Client: My target is a haemin-degrading HemS/ChuX domain-containing protein from Bacteroidota, possibly a single domain of it.

Target sequence: MNAVAESKASTLRAAWEGLKKSKPTLRIRDCAQELGVSEAELLATTVGDYSTKLEGDWTKLVERLPELGRVMSLTRNEGCVLEHKGPFQKIEIMGPPTHRMATVIGPIETRVFFSAWKFGFAVRLQTPHGLQQSIQIFDEAGNAVTKIF

Starting minibinder: DDDDDNFIGVAFPSERAARNIAAVVQQLFGGKVDVRVHFSPYSGGWAFAFKTEDAEVKREILRLAMRAAREQ

Modelled complex:
């Protein structure tokens, strides 16, 4: 274990918690920007608390998304944020390992390029308004690619 | 089944921006589209959301909305 990395994570989490108190309207992406870190780095500070780091084959994760039923799928595309409501239905995995992709057809219609999927988290955050559950996927720079709520 | 199924949202930084594109889309595709504007707690922005049964209308609306969002 890297003690410096662990101390750094605790310090980052404390800074984020302080920022949430002083600027409660900021979203995690804005907080990351203010703190000079990636969004994935901030979310990672919650692993072991209310988040679990996802490991393994992303194609297996995507193939199981229909099991979630009705969701809200948020995706960033060409500088825009897209939101699709409904179930994942037909999913086809294709392409060579270096350009592996999925085509999703149904109420949620999108393409997934797995080369952009580097970090993932399952989030189960208890709030005054109820349990908020999500799967959040980030690219190599730690920027959000997709979130499924 | 569900009224919210097949809605696609595009996030904008302001309510005005979202309502502007909603008005354009309503004017161009009125009888073929359901249009909504709401704040999205997921993105933290204002979503222009739409639902249509016409695949070509869907592609055109996405083109317009994504272009408008990039120009913000």
């Amino acid at each position: 274990m890297n003690a410096v990395a662990e101390s750094k994570a605790s310090t980052l989490r404390a800074a984020w918690e302080g920022l949430k108190k002083s600027k409660p309207t900021l979203r995690i992406r804005d907080c990351a920007q203010e703190l000079g870190v990636s969004e994935a780095e901030l979310l990672a500070t919650t692993v072991g608390d209310y988040s679990t780091k996802l490991e393994g084959d992303w194609t297996k994760l995507v193939e199981r998304l229909p099991e979630l039923g009705r969701v809200m799928s948020l995706t960033r595309n060409e500088g825009c944020v897209l939101e699709h409501k409904g179930p994942f239905q037909k999913i086809e995995i294709m392409g060579p390992p270096t350009h592996r992709m999925a085509t999703v057809i149904g109420p949620i219609e999108t393409r997934v390029f797995f080369s952009a999927w580097k970090f993932g988290f399952a989030v189960r955050l208890q709030t005054p308004h109820g349990l908020q559950q999500s799967i959040q996927i980030f690219d190599e720079a730690g920027n959000a690619v997709t979130k499924i709520f | 089944d569900d009224d919210d199924d097949n809605f696609i949202g595009v996030a904008f930084p302001s309510e005005r921006a979202a309502r502007n594109i909603a008005a354009v889309v309503q004017q161009l595709f009125g009888g073929k589209v359901d249009v909504r504007v709401h704040f999205s707690p997921y993105s933290g922005g204002w979503a222009f959301a739409f639902k249509t049964e016409d695949a070509e209308v869907k592609r055109e609306i996405l083109r317009l909305a994504m272009r408008a969002a990039r120009e913000q």

How does the design sit?

Consultant: Every structure and outcome here is a computational prediction, not a measurement. The binder's first strand, Asn6 to Ala11, pairs through backbone hydrogen bonds with target Val81, Glu83 and Lys85. Its acidic N-terminal tail forms salt bridges with target Arg70. Binder Ser40 and Ser43 hydrogen-bond to target Glu83, while the binder's second helix meets target Glu78, Cys80, Leu82 and Glu109. Both chains have an arginine at position 70.

Client: What happens with F7D/F39H/K58E?

Consultant: This candidate is a poorer predicted binder than the start. Binder Asp7 keeps the backbone bond to target Lys85, and His39, like the phenylalanine, only grazes target Arg27. Glu58 loses the lysine's salt bridge to target Glu109. Putting an acid near an acid plausibly hurts, though the three replacements cannot be separated.

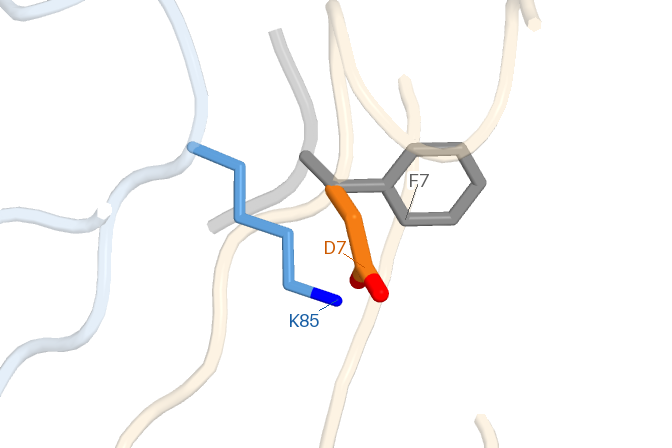
F7D beside target Lys85, with the old side chain gray, the new one orange and target residues blue. Throughout, dashed lines are the polar contacts of just the one model drawn; the discussion ignores those that don't recur across predictions.

Client: And A11W/R70I?

Consultant: It is far inferior by the score, and cannot be placed reliably on the target. In the starting design, binder Ala11 nestles against target Val81 and binder Arg70 pairs with target Glu78. Tryptophan may crowd the strand, while isoleucine cannot form a salt bridge.

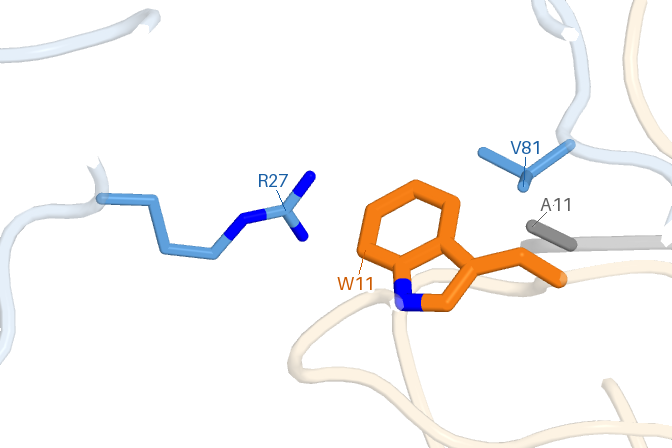
A11W with target Arg27 and Val81.

Client: How about I8M/H38F?

Consultant: The pair is computed to be strongly unfavorable, leaving no dependable model of the complex. Binder Ile8 ordinarily rests against target His84, and flexible methionine may support the strand less well than branched isoleucine. His38 has no lasting target contact, but replacing it could affect the binder's own fold.

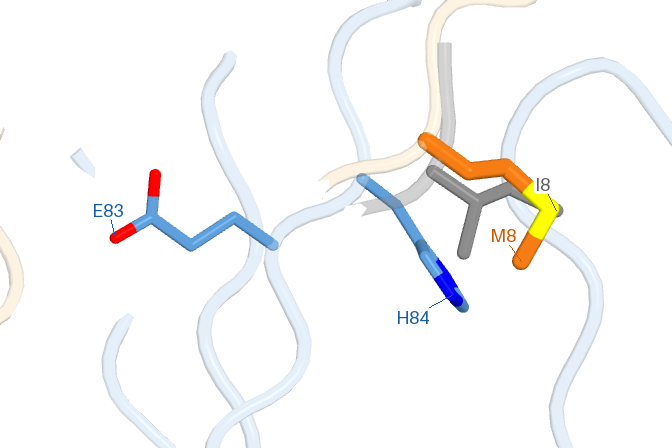
I8M with target Glu83 and His84.

Client: What does F7M/G9A/F39I do?

Consultant: It gives a poorer predicted binder. Binder Met7 only brushes the target strand, without Phe7's backbone bond to target Lys85. Ala9 retains the backbone bond to target Glu83, and Ile39 loses a faint contact with target Arg27. Looser strand pairing may be responsible, but no single replacement can be blamed.

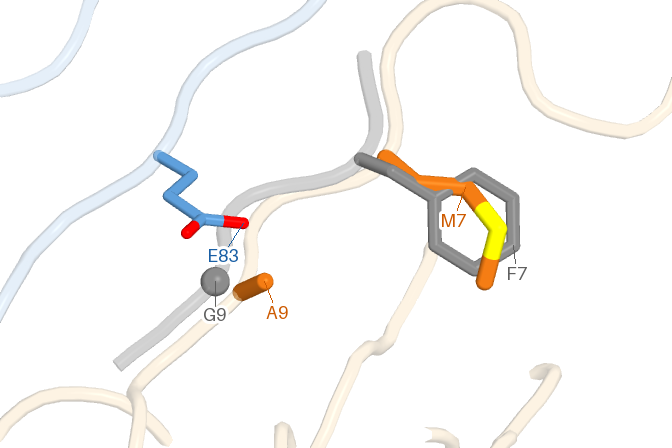
G9A and F7M near target Glu83.

Client: What about R70M alone?

Consultant: By the score it is far inferior, and the binder's placement becomes uncertain. Methionine keeps much of binder Arg70's length but lacks the charge that pairs with target Glu78. Since nothing else changes, that salt bridge probably matters.

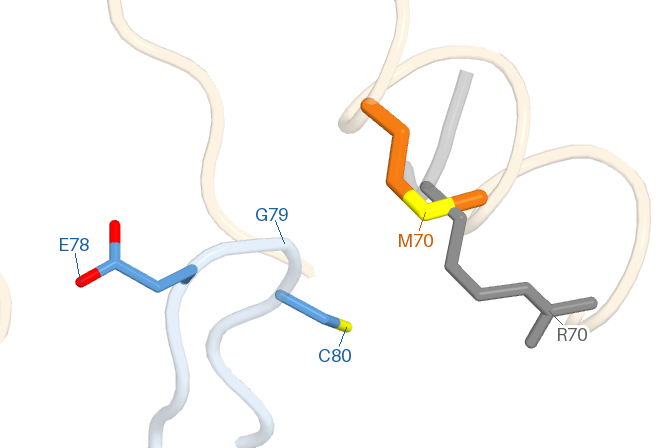
R70M with target Glu78, Gly79 and Cys80.

Client: How does D5Y/I8W fare?

Consultant: This is a much poorer predicted binder, with no trustworthy docking arrangement. Tyrosine removes the charge that binder Asp5 offers target Arg70, and tryptophan adds considerable bulk where binder Ile8 meets target His84. Either could upset the interface.

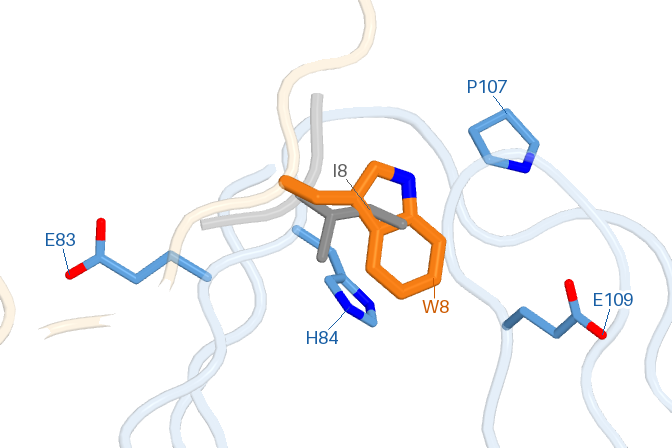
I8W with target Glu83, His84, Pro107 and Glu109.

Client: And S40R?

Consultant: That replacement is computed to be strongly unfavorable, and the complex is no longer modelled convincingly. Binder Ser40, on the second strand, hydrogen-bonds to target Glu83. Arginine might seem a natural partner for glutamate, but the likely reading is that this spot has room only for a short side chain.

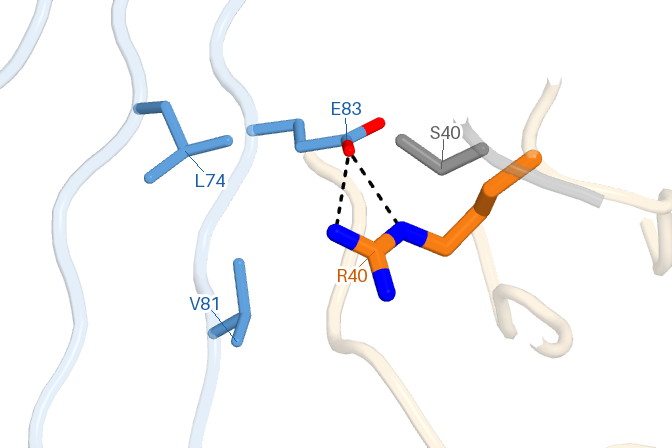
S40R with target Leu74, Val81 and Glu83.

Client: What comes of V10A/G44V?

Consultant: The candidate is far inferior by the score, with no reliable fit to inspect. Alanine trims the hydrophobic side chain that binder Val10 lays against target Leu82. Binder Gly44 just skims target Arg27 at the start of the third strand, where valine could strain the preceding turn.

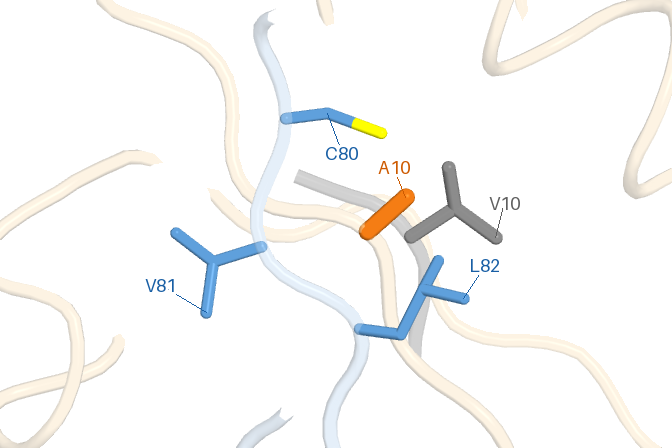
V10A with target Cys80, Val81 and Leu82.

Client: What about D1N/S43Y?

Consultant: This is a better predicted binder and becomes the best design so far. In the binder's loop, Tyr43 trades serine's hydrogen bond to target Glu83 for contact with target Leu74, Val81 and Glu83, plus a backbone bond to target Arg27. Binder His38 now hydrogen-bonds to Glu83, and Asn1 lightly touches target Arg70. Covering that partly hydrophobic patch may help, though either replacement could contribute.

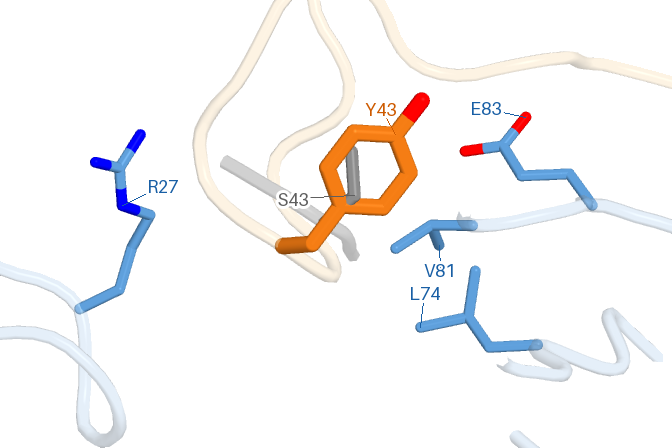
S43Y with target Arg27, Leu74, Val81 and Glu83.

Client: Building on that, Y43H/A47M?

Consultant: It is superior by the score, so both replacements carry forward. Binder His43 still covers target Leu74 and Val81, without tyrosine's contacts to Arg27 and Glu83. On the third strand, Met47 reaches target Glu83, which alanine does not. Binder Tyr42 also settles against Glu83, while His38 loses its bond there. Closer packing around that glutamate may explain the gain.

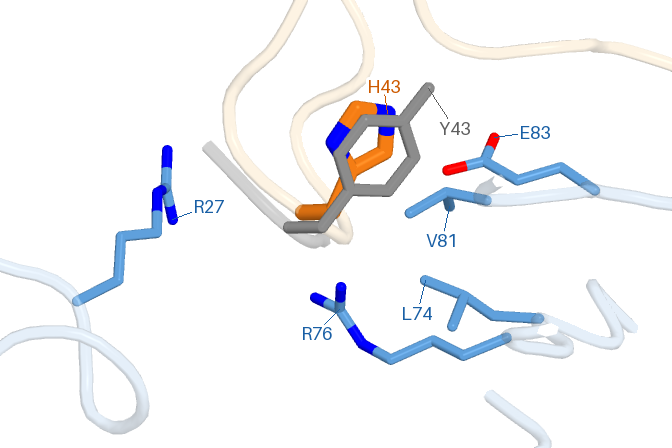
Y43H with target Arg27, Leu74, Arg76, Val81 and Glu83.

Client: How does A11G/F39M compare?

Consultant: It is computed to be unfavorable relative to the best design so far. Binder Gly11 keeps the backbone bond to target Val81 but lacks alanine's methyl contact with it. Met39 drifts from target Arg27, and binder Tyr42 loses contact with target Glu83. The missing methyl and glycine's flexibility are plausible costs, though Met39 may share responsibility.

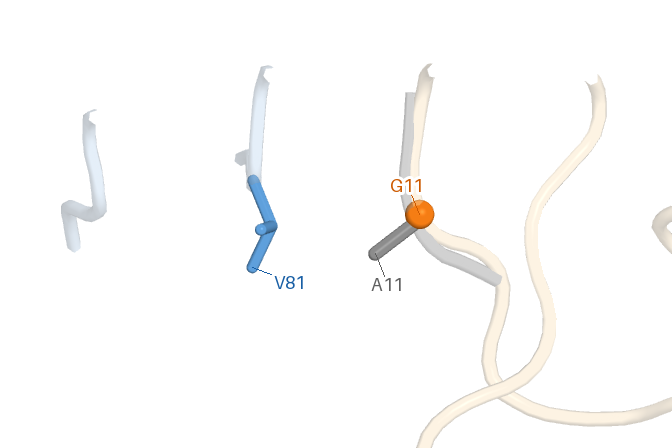
A11G beside target Val81.

Client: And Y42F?

Consultant: The score is essentially unchanged, so tyrosine stays. Binder Phe42 still lies against target Met72 and Phe149, losing only the contact with Glu83. The aromatic ring apparently does the work, with little owed to the hydroxyl.

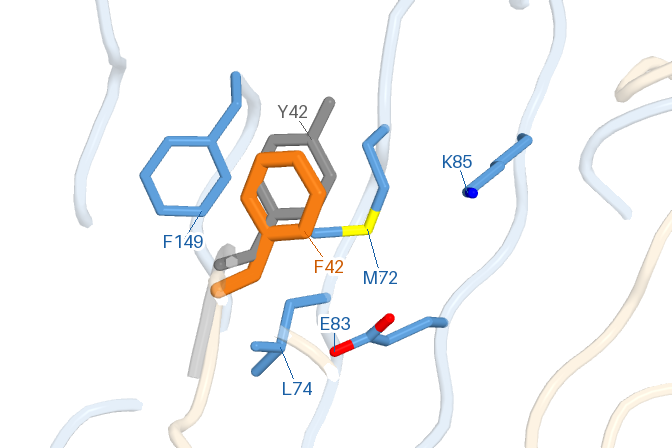
Y42F with target Met72, Leu74, Glu83, Lys85 and Phe149.

Client: What happens with D2Y/G9L/M66H?

Consultant: The result is a much poorer predicted binder whose position is unresolved. Tyrosine removes binder Asp2's salt bridge with target Arg70. Leucine adds bulk where binder Gly9 pairs with target Glu83, and histidine puts a polar ring where binder Met66 meets target Cys80 and Leu82. Any of these could be costly.

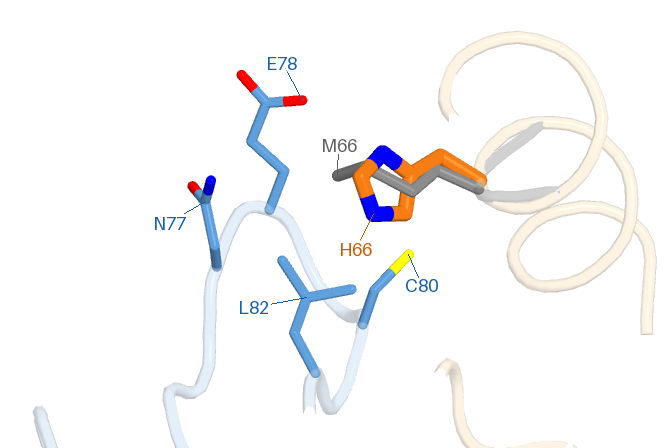
M66H laid onto the earlier design's pose, with target Asn77, Glu78, Cys80 and Leu82.

Client: What about G9V/Y42K?

Consultant: Together they are computed to be strongly unfavorable, with no credible bound arrangement. Valine may crowd the strand pairing between binder Gly9 and target Glu83. Lysine substitutes a charged chain for binder Tyr42's ring, probably a poor match for hydrophobic target Met72 and Phe149.

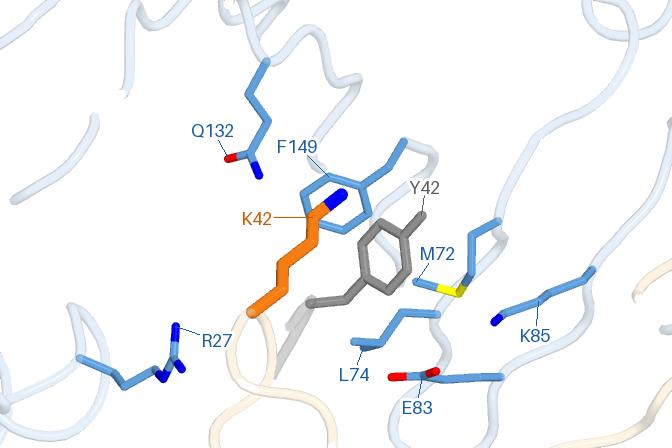
Y42K laid onto the earlier design's pose, with target residues including Met72, Glu83 and Phe149.

Client: And G9E/G44D/M66N?

Consultant: By the score this is far inferior, and its docking is too uncertain to read. Binder Glu9 would bring bulk and negative charge near target Glu83, Asp44 could constrain the turn near target Arg27, and Asn66 gives up methionine's hydrophobic reach toward target Cys80 and Leu82. Their individual effects are unknown.

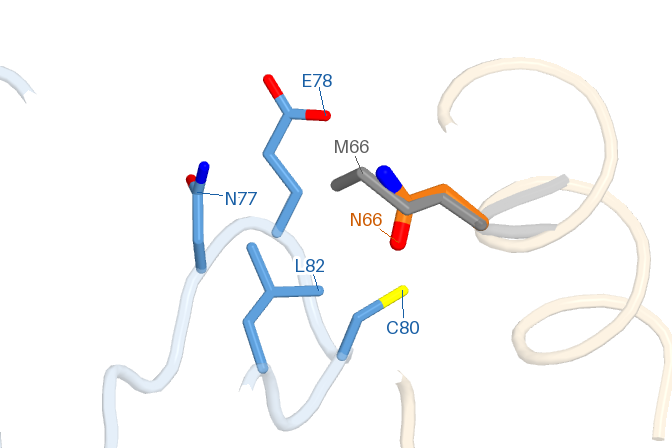
M66N laid onto the earlier design's pose, with target Asn77, Glu78, Cys80 and Leu82.

Client: How does R70G fare?

Consultant: It makes a poorer predicted binder. Binder Arg70 pairs with target Glu78 and leans on Cys80, whereas glycine holds neither. This again suggests the arginine is useful. The contacts do not explain why glycine costs less than methionine, although the two are tested in different backgrounds.

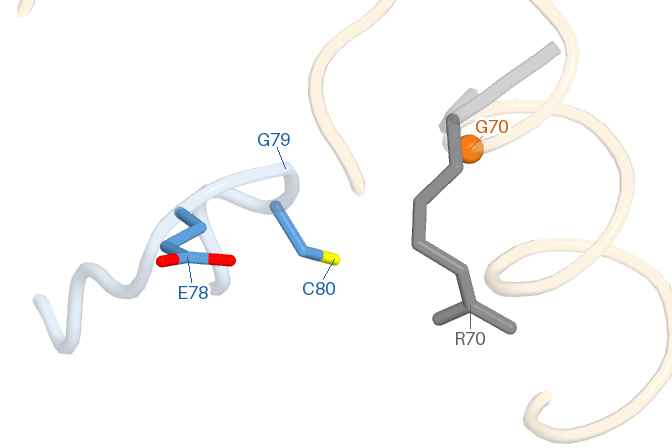
R70G with target Glu78, Gly79 and Cys80.

Client: What does D2R/G45K do?

Consultant: It is computed to be unfavorable. Binder Asp2's salt bridge gives way to an arginine close to target Arg70, so repulsion is a likely cause. Binder position 45 stays clear of the target as glycine or lysine, but could act through the fold. Binder Tyr42 shifts from target Glu83 to Leu74, and Met66 gains contact with target Asn77.

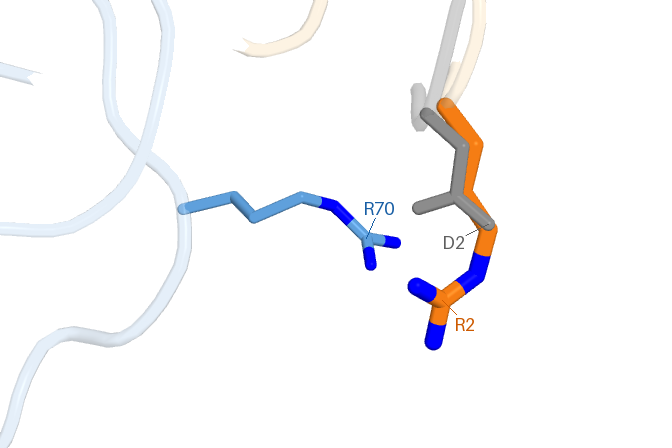
D2R beside target Arg70.

Client: And N6G?

Consultant: This candidate is superior by the score and becomes the best design so far. Binder Gly6 keeps the backbone bond to target Lys85 while giving up asparagine's contact with target Pro107. Neighboring binder Asp5 now lies against target Arg70 and Gly86. Glycine's freedom at the start of the strand may let the tail settle more closely.

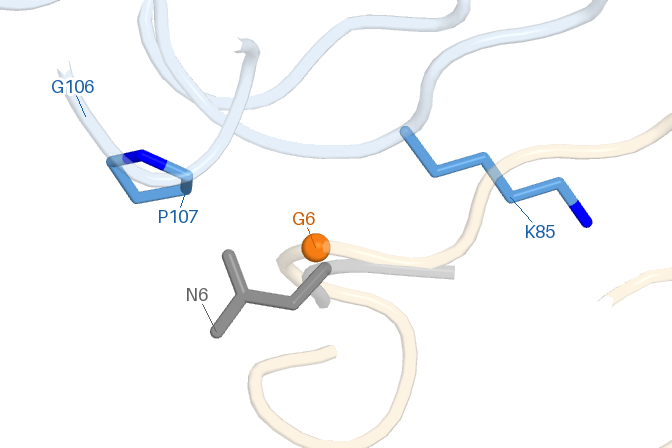
N6G with target Lys85, Gly106 and Pro107.

Client: What about F7E/P41E/H43S?

Consultant: It is a better predicted binder, and all three replacements are kept. Binder Glu7 adds a salt bridge with target Lys85 to the existing backbone bond. Glu41 makes a backbone hydrogen bond to target Arg27, which proline only grazes. In the preceding design, His43 has come to bond with target Arg27 and Glu83 and touch Val81; Ser43 keeps just the Glu83 bond. In the tail, Asp4 gains salt bridges with target Arg70 and Lys85, and Asn1 a backbone bond to that arginine. Better charge matching is a reasonable explanation, though no replacement is isolated.

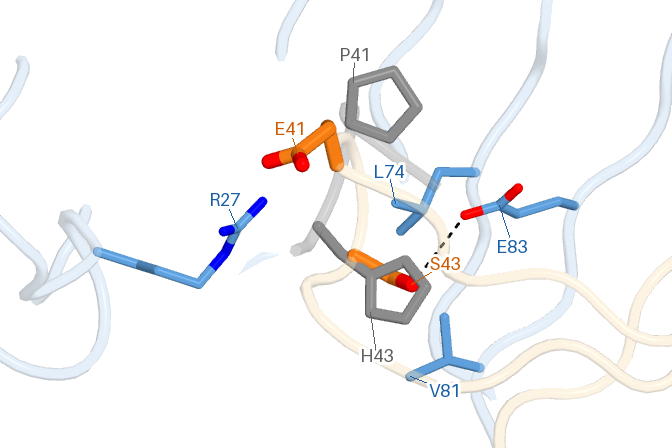
H43S and P41E with target Arg27, Leu74, Val81 and Glu83.

Client: Which design is best overall?

Consultant: That last candidate, which is a far better predicted binder than the start and has a confidently modelled interface. It carries D1N/N6G/F7E/P41E/A47M, with position 43 back at serine.

Final sequence: NDDDDGEIGVAFPSERAARNIAAVVQQLFGGKVDVRVHFSEYSGGWMFAFKTEDAEVKREILRLAMRAAREQ

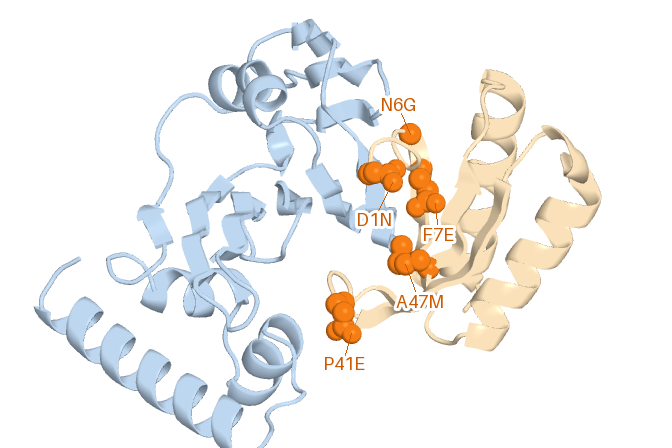
The final complex, with the target pale blue, the binder pale orange and side chains that differ from the start as orange spheres.

Client: So what does this target want from a binder?

Consultant: The predictions favor a strand paired along target Val81 to Lys85. On the binder, that means glycine at 6, Ile8 against target His84, Val10 against Leu82, and small residues at 9 and 11. Every candidate that changes positions 8 to 11 fares worse, though always with other replacements present.

They also favor complementary charges: an acidic tail and Glu7 facing target Arg70 and Lys85, binder Lys58 facing target Glu109, and, best supported, binder Arg70 facing target Glu78. Acid at 7 is no guarantee, since the candidate containing Asp7 fares worse.

Around target Glu83, the favored binder has a short hydrogen-bonding Ser40, with Met47 alongside. Position 43 accommodates serine, histidine or tyrosine. Position 42 suits an aromatic ring against target Met72 and Phe149, and position 66 a hydrophobic chain against Cys80 and Leu82.

The predictions argue against bulk at binder positions 9, 11 and 40, polar replacements at 42 and 66, positive charge beside target Arg70, and removing the arginine that reaches target Glu78.